# Side-chain requirements of a minibinder against an ester cyclase

The target is an ester cyclase from Actinomycetota, or possibly one domain of it: MRASQQKHFGGDHMSDIKALTQSVYGEMSQDGDIDTMVDTYFAEDFVEHEEIPGLEETGRDIPRVMFRMMRGAIPDMRAEVDLLIAEGDKVMAYGAFLGTHSGEFMGMPASGQAVRIPFADILQWRDGKIAGHWGVSDMSSMLAGGA

The starting design is a minibinder of 94 residues: MTAEEEARRLVERVRAARSKEELREIGKAQFALGFRYYRRTGVPLPVGPLLDPRLAIMDVDELRAVLLEVARALLAAAREADAELRRKGRKPPR

Backbone model:
């Protein structure tokens, strides 16, 4: 009872958000429901800090749309996280998404090729949910002739 | 403005651009057009080449050439997508 009502005061919270971050990438690597994953891990007032031109969605509808598009293109997508670094309320995850480009993506027909998409993400955590994201990825392996 | 009209204007803008900065803003507009159209209709327009990280290191002439190819492909695809929606009895988005 008392532990469930205490505010989180830092202590070992960087270890907690590192574990939560691993859980998010683990959930991305499953055939689970995207809406459930987003509602579980992302704050309602989530902010995407990277510009996505033409995106009309806001808040956590942004990752919902983006995850659906990626799963459509790479239905077997999984994440391999090589490094997690936590500082304050943020975790940087360095790794790659892997899978097969077997679906259409943004007007590009499926290539049928194995893809490796290196990424670096910074997740800002608040009250057990992701409140912000910065990131880069290298989508070269999804482009024709891109190896 | 319709997707076709927007795409046609993007061809003109690419041709008129004189700097990499202008071309980068046009590339964002091309991506935005394709993304909005897909979100509204489910029909993908061909903006995938804009994800190529090599665009960042192209000179102005190379970048213009790539963005012109994208602009032409967008215009052709927008025309075909609108025509297909009409054949299925759907109104293309504005």
């Amino acid at each position: 009872m008392r532990a469930s009502q205490q505010k989180h005061f830092g202590g070992d919270h960087m270890s907690d958000i590192k574990a939560l971050t691993q859980s998010v990438y683990g959930e991305m690597s499953q055939d689970g429901d995207i809406d459930t994953m987003v509602d579980t891990y992302f704050a309602e007032d989530f902010v995407e800090h990277e510009e996505i031109p033409g995106l009309e969605e806001t808040g956590r509808d942004i990752p919902r749309v983006m995850f659906r598009m990626m799963r459509g293109a790479i239905p077997d997508m999984r994440a391999e996280v090589d490094l997690l670094i936590a500082e304050g309320d943020k975790v940087m995850a360095y790794g790659a998404f892997l899978g097969t480009h077997s679906g259409e993506f943004m007007g590009m027909p499926a290539s049928g090729q194995a893809v490796r998409i290196p990424f670096a993400d910074i997740l800002q955590w608040r009250d057990g949910k992701i409140a912000g994201h910065w990131g880069v990825s290298d989508m070269s392996s999804m482009l024709a002739g891109g190896a | 403005m319709t997707a076709e009209e927007e795409a046609r204007r993007l061809v003109e803008r690419v041709r008129a651009a004189r700097s990499k900065e202008e071309l980068r803003e046009i590339g964002k507009a091309q991506f935005a057009l394709g993304f909005r159209y897909y979100r509204r209709t489910g029909v993908p327009l061909p903006v995938g080449p804009l994800l190529d990280p090599r665009l960042a290191i192209m000179d102005v002439d190379e970048l213009r050439a790539v963005l012109l190819e994208v602009a032409r492909a967008l215009l052709a695809a927008a025309r075909e997508a609108d025509a297909e929606l009409r054949r299925k009895g759907r109104k293309p988005p504005r």

The site consists mostly of target loops. One runs from E51 to E57, with acidic residues flanking P53, G54 and L55, and lies beside the helical residues V65 and M69. Another presents F105, M106 and G107. The binder meets this surface with its second helix and the loop that follows, which also reaches target L143.

All structures and binding effects described here are inferred by computation rather than measured. Each trial is compared with the baseline, the best design up to that point.

## Helix 2 and the adjoining loop

Trial 1 combines F31I and R36L, and their predicted effect is to weaken binding greatly. In the baseline, binder F31 rests against target P53 and M106, while binder R36 only grazes target G54 and E56. The variant cannot be placed reliably on the target, so its contacts are unknown. A branched isoleucine may fail to bridge the two target loops as the flat ring does, although R36L could also contribute.

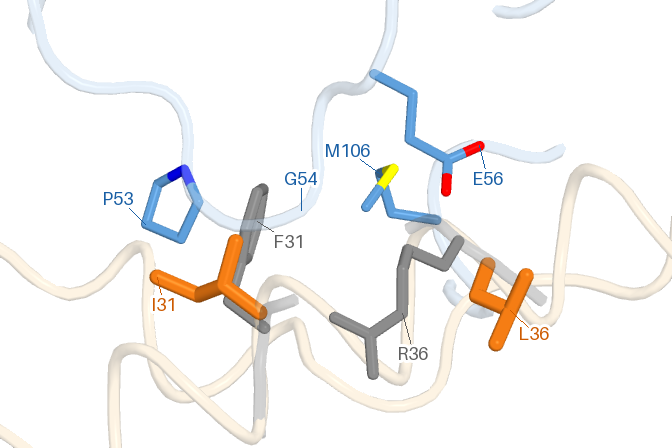
F31I and R36L near target P53, G54, E56 and M106, with old side chains in gray, new ones in orange and target residues in blue. Each close-up shows one of several predicted models, with close polar atoms joined by dashes; the text follows the consensus of the predictions, so the two can differ.

Trial 2 introduces G48P, and the modelled interaction suffers severely. Binder G48 lies in the loop, only brushing target M108 and L143, yet its replacement leaves no dependable binding mode. Glycine allows backbone shapes that proline forbids, and proline lacks an amide hydrogen, so the cause plausibly lies in the backbone.

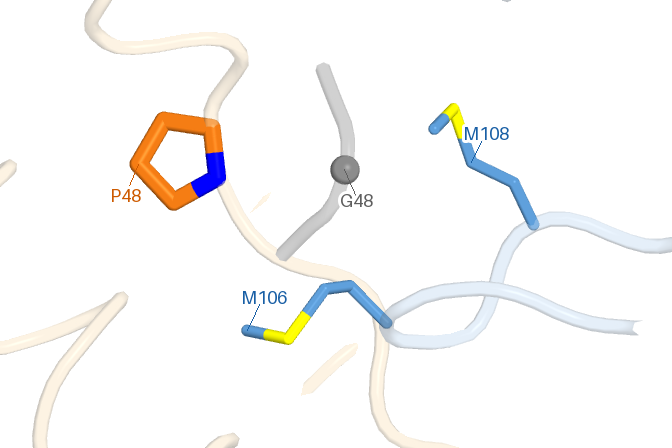
G48P beside target M106 and M108.

For the A32W and R39N variant of trial 3, the computed strength of binding shrinks sharply. Binder A32 ordinarily sits against target P53, and binder R39 forms a salt bridge with target E57 while leaning on V65. The variant's position is uncertain. Tryptophan may crowd a space suited to a methyl group, and asparagine has neither the reach nor the charge of arginine, but the effects cannot be separated.

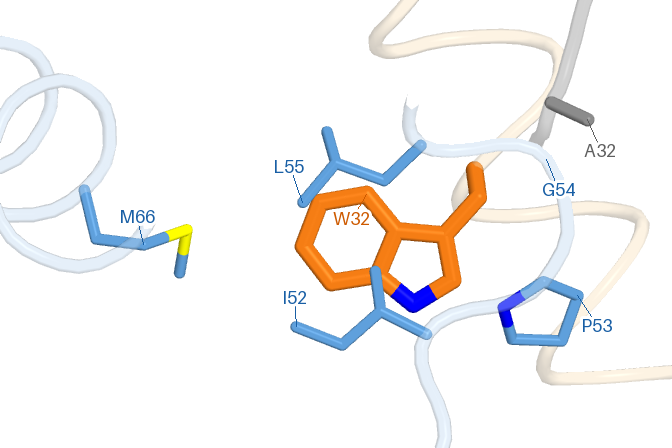
A32W among target I52, P53, G54, L55 and M66.

Trial 4, with K28E, A32F and A56E, greatly weakens predicted affinity. Binder K28 pairs with target E51 in the baseline and, like binder A32, touches target P53; binder A56, in helix 3, has no lasting contact. No trustworthy complex emerges. Charge reversal beside target E51 and added bulk at binder position 32 are both reasonable suspects.

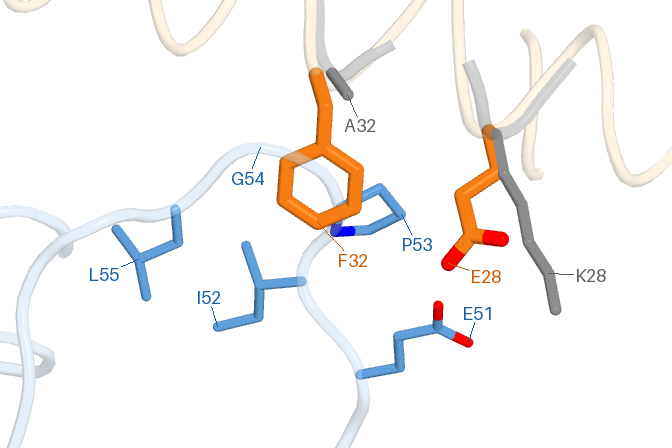
A32F and K28E along the target loop from E51 to L55.

In trial 5, the expected effect of Y38A, R39Q and R40K is much weaker binding. Binder Y38 has no steady partner, whereas R39 and R40 form salt bridges with target E57 and E56, respectively. The new contacts cannot be assigned. Glutamine removes one charge and lysine reshapes the other, which may loosen the hold on this acidic pair, though a contribution from Y38A is not excluded.

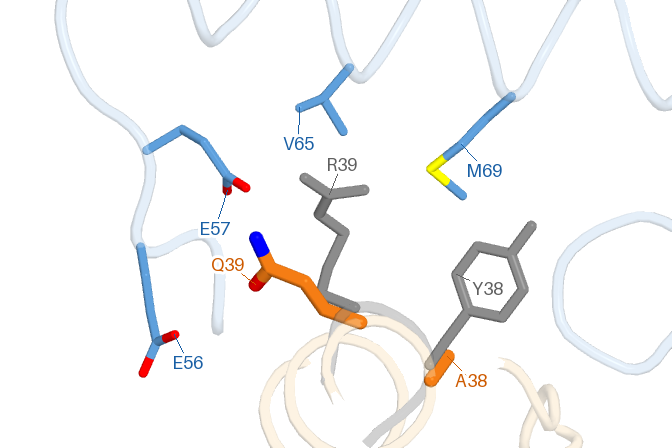
Y38A and R39Q near target E56, E57, V65 and M69.

Trial 6 makes P44E, L45H and P46A, and the predicted interaction is essentially unaffected. Binder L45 scarcely reaches target M106, but H45 hydrogen-bonds to that residue's backbone, and also lies against target G107 with a hydrogen bond between their backbones. Binder L51 gains contact with target M108, and position 46 stays unengaged. However, binder P44 rested on target G107, whereas E44 sits near the like charge of target E104. Gains and repulsion may cancel, and the starting design remains the baseline.

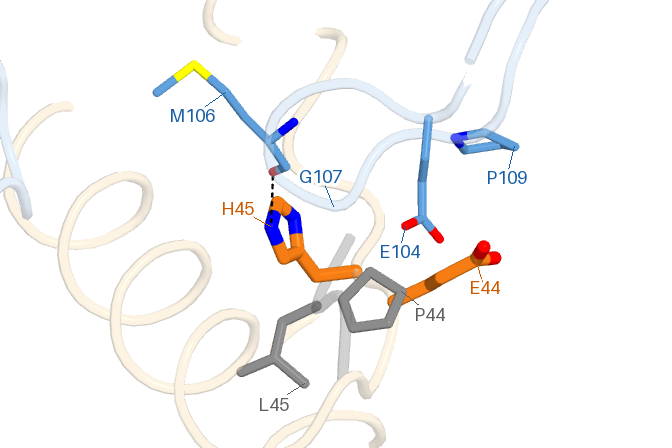
P44E and L45H beside target E104, M106, G107 and P109.

## The aromatic and basic residues of helix 2

With F31G and R40L in trial 7, computed binding strength falls steeply. The substitutions remove both the ring that touches target P53 and M106 and the charge that pairs with target E56, and the binder's placement becomes unreliable. Either loss could be responsible, and glycine may also destabilize the helix.

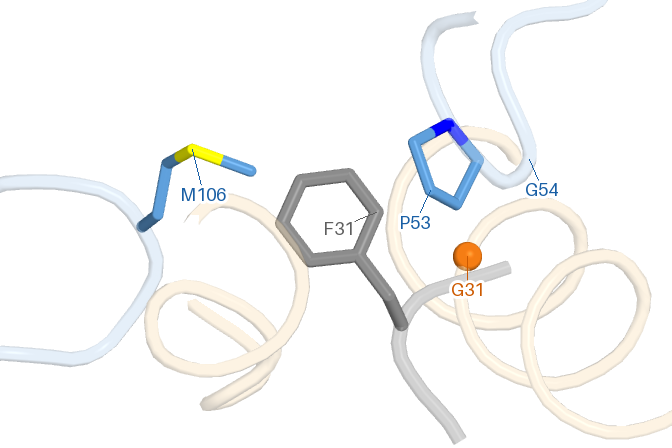
F31G opposite target P53, G54 and M106.

Trial 8, R39H alone, greatly lowers predicted affinity. The baseline arginine engages target E57 and V65, while the histidine variant has no well-defined position. Histidine is shorter and mostly uncharged at neutral pH. This isolated change suggests that binder position 39 needs length and positive charge, consistent with the asparagine and glutamine variants.

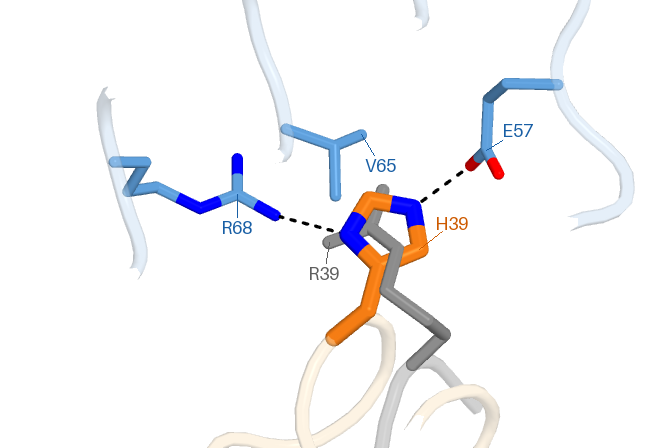
R39H near target E57, V65 and R68.

In trial 9, the predicted effect of Y38V and K91E is to strengthen binding. Neither binder position, one in helix 2 and the other near the C terminus, holds a steady target contact before or after. Binder P49 newly settles against target M108, which may reflect a small adjustment of the loop, but the contacts do not establish why the design improves. Both substitutions enter the baseline.

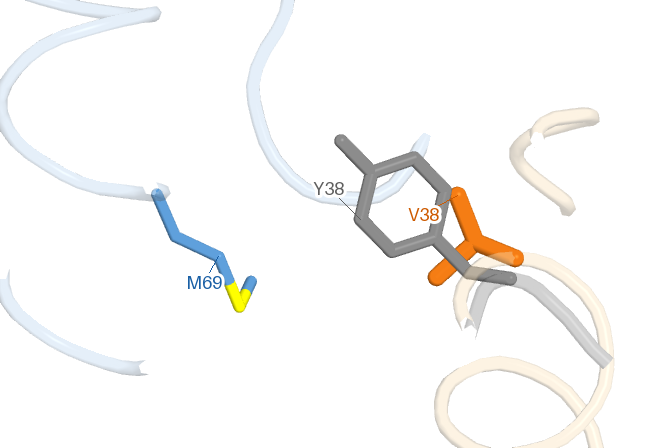
Y38V with target M69.

## The binder loop

Trial 10 introduces P49R, and the modelled interaction benefits. The proline lies against target M108, whereas the arginine only skims M108 and L143. Elsewhere, binder F35 gains contact with target I52. Since local contact diminishes, the benefit may be indirect, perhaps because a less constrained loop lets the helix seat differently. P49R is carried forward.

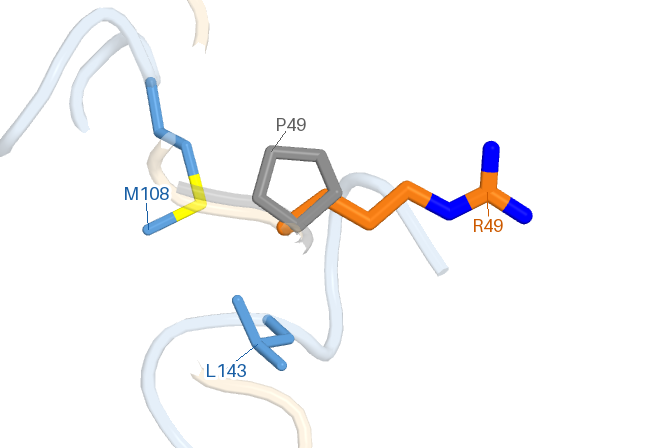
P49R beside target M108 and L143.

For P46T and V47W in trial 11, the expected strength of binding drops sharply. In the baseline, binder P46 lightly touches target M106 and G107, while binder V47 both nestles against M106 and shares a backbone hydrogen bond with it. The variant yields no convincing arrangement. Tryptophan may be too large for that close pairing; the tolerance of P46A in trial 6 points the same way, without clearing threonine.

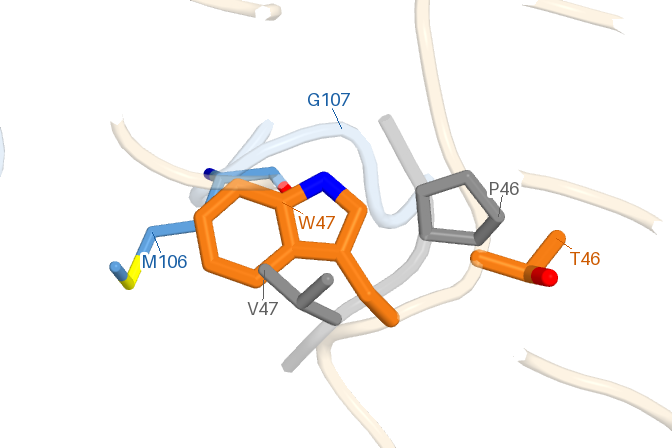
V47W and P46T beside target M106 and G107.

Trial 12, combining R40Y and D52N, weakens computed affinity by a wide margin. Binder R40 pairs with target E56 in the baseline, and binder D52 contacts target L143. The variant's geometry is unresolved. Tyrosine cannot preserve the salt bridge, which offers one explanation, but asparagine also removes a charge that may help organize the loop.

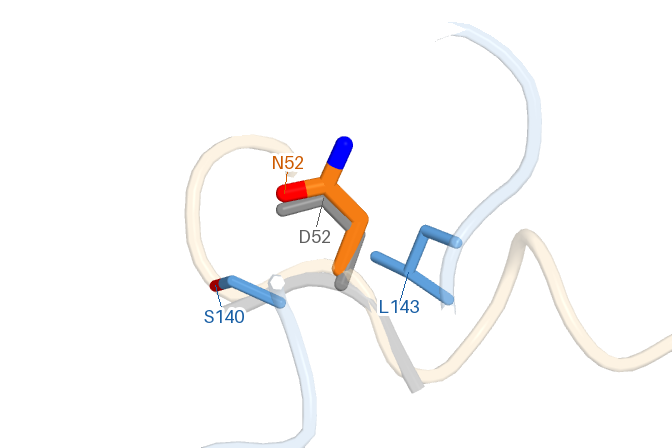
D52N near target S140 and L143.

## The hydrophobic center

In trial 13, F31L, P44K and L51I are together predicted to weaken binding greatly. Binder F31 spans target P53 and M106, binder P44 now rests on target E104, and binder L51 meets target F105 and M139. No reliable contacts are available for the variant. Lysine should suit a neighboring glutamate, so altered hydrophobic shape at position 31 or 51 seems the likelier cause.

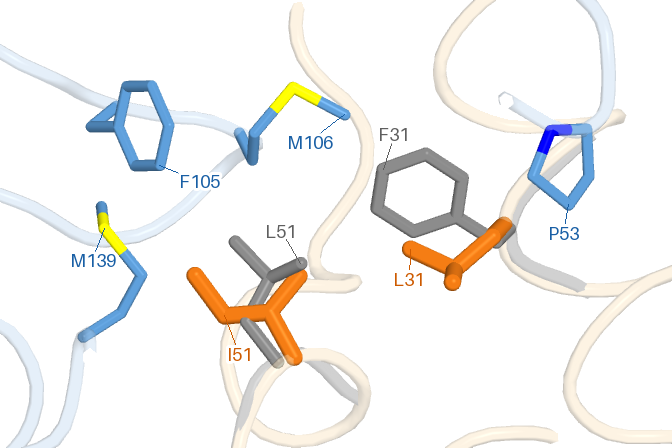
L51I and F31L with target P53, F105, M106 and M139.

Trial 14 makes F35M, V38Q and A78V, and the predicted interaction benefits. Binder M35 keeps the ring's contacts with target L55, M69 and M106, gives up I52 and M66, and adds G54. Binder Q38 just reaches target M69, E104 and M106, where valine had no steady partner, and position 78 in helix 4 remains unengaged. Binder R39 gains packing against target L55, while binder K28 and R36 lose theirs against target E51 and G54, respectively. Flexible methionine may fit this nonpolar surface better, but no single substitution can be credited. All three join the baseline.

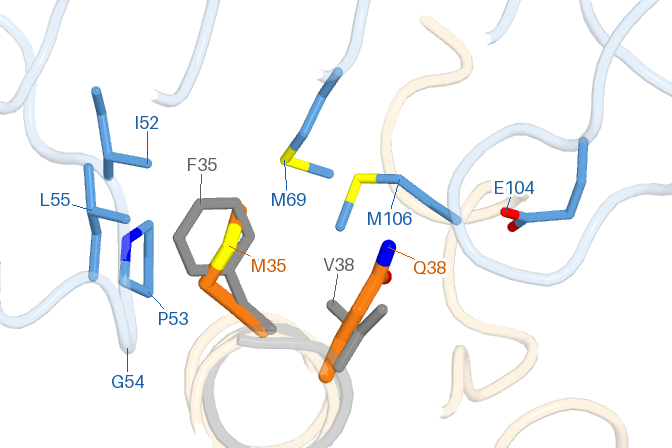
F35M and V38Q among target I52, G54, L55, M69, E104 and M106.

With F31Y in trial 15, modelled binding strength shrinks drastically. The phenylalanine lies against target P53 and M106, and adding one hydroxyl leaves no credible placement. The space probably accommodates neither extra length nor a buried polar group. The isoleucine, glycine and leucine variants also fit a narrow preference for phenylalanine, although each carries other changes. The baseline is retained.

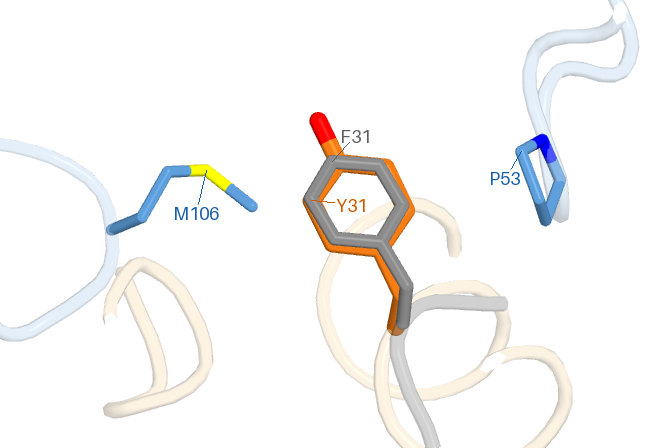
F31Y beside target P53 and M106.

## The interface as a whole

The best design is that of trial 14, which is predicted to bind far better than the start and has a confidently modelled interface. It carries F35M, Y38Q, P49R, A78V and K91E: MTAEEEARRLVERVRAARSKEELREIGKAQFALGMRYQRRTGVPLPVGRLLDPRLAIMDVDELRAVLLEVARALLAAVREADAELRRKGREPPR

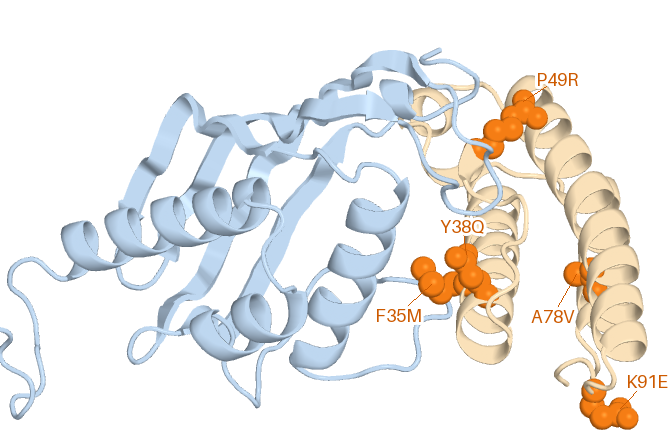
The final complex, with the target in pale blue, the binder in pale orange and side chains that differ from the start as orange spheres.

The predictions favor a helix with a closely fitted nonpolar center and basic edges. Binder F31 bridges target P53 and M106, a small A32 adjoins that same proline, and methionine or phenylalanine at binder position 35 covers target L55, M69 and M106. Around them, binder K28, R39 and R40 form salt bridges with target E51, E57 and E56, respectively. The evidence is clearest for F31 and R39, each tested alone.

In the binder loop, the predictions favor a compact V47 and a flexible G48, both hydrogen-bonded to the backbone of target M106, followed by arginine rather than proline at position 49. Binder L51 covers target F105 and M139, while binder D52 and P53 meet target L143 and D138, respectively. The predictions argue against proline at binder position 48, tyrosine at 31 and histidine at 39. Less directly, they also disfavor smaller residues at 31, bulky aromatics at 32 or 47, and loss of the positive charges facing the target's acidic loop.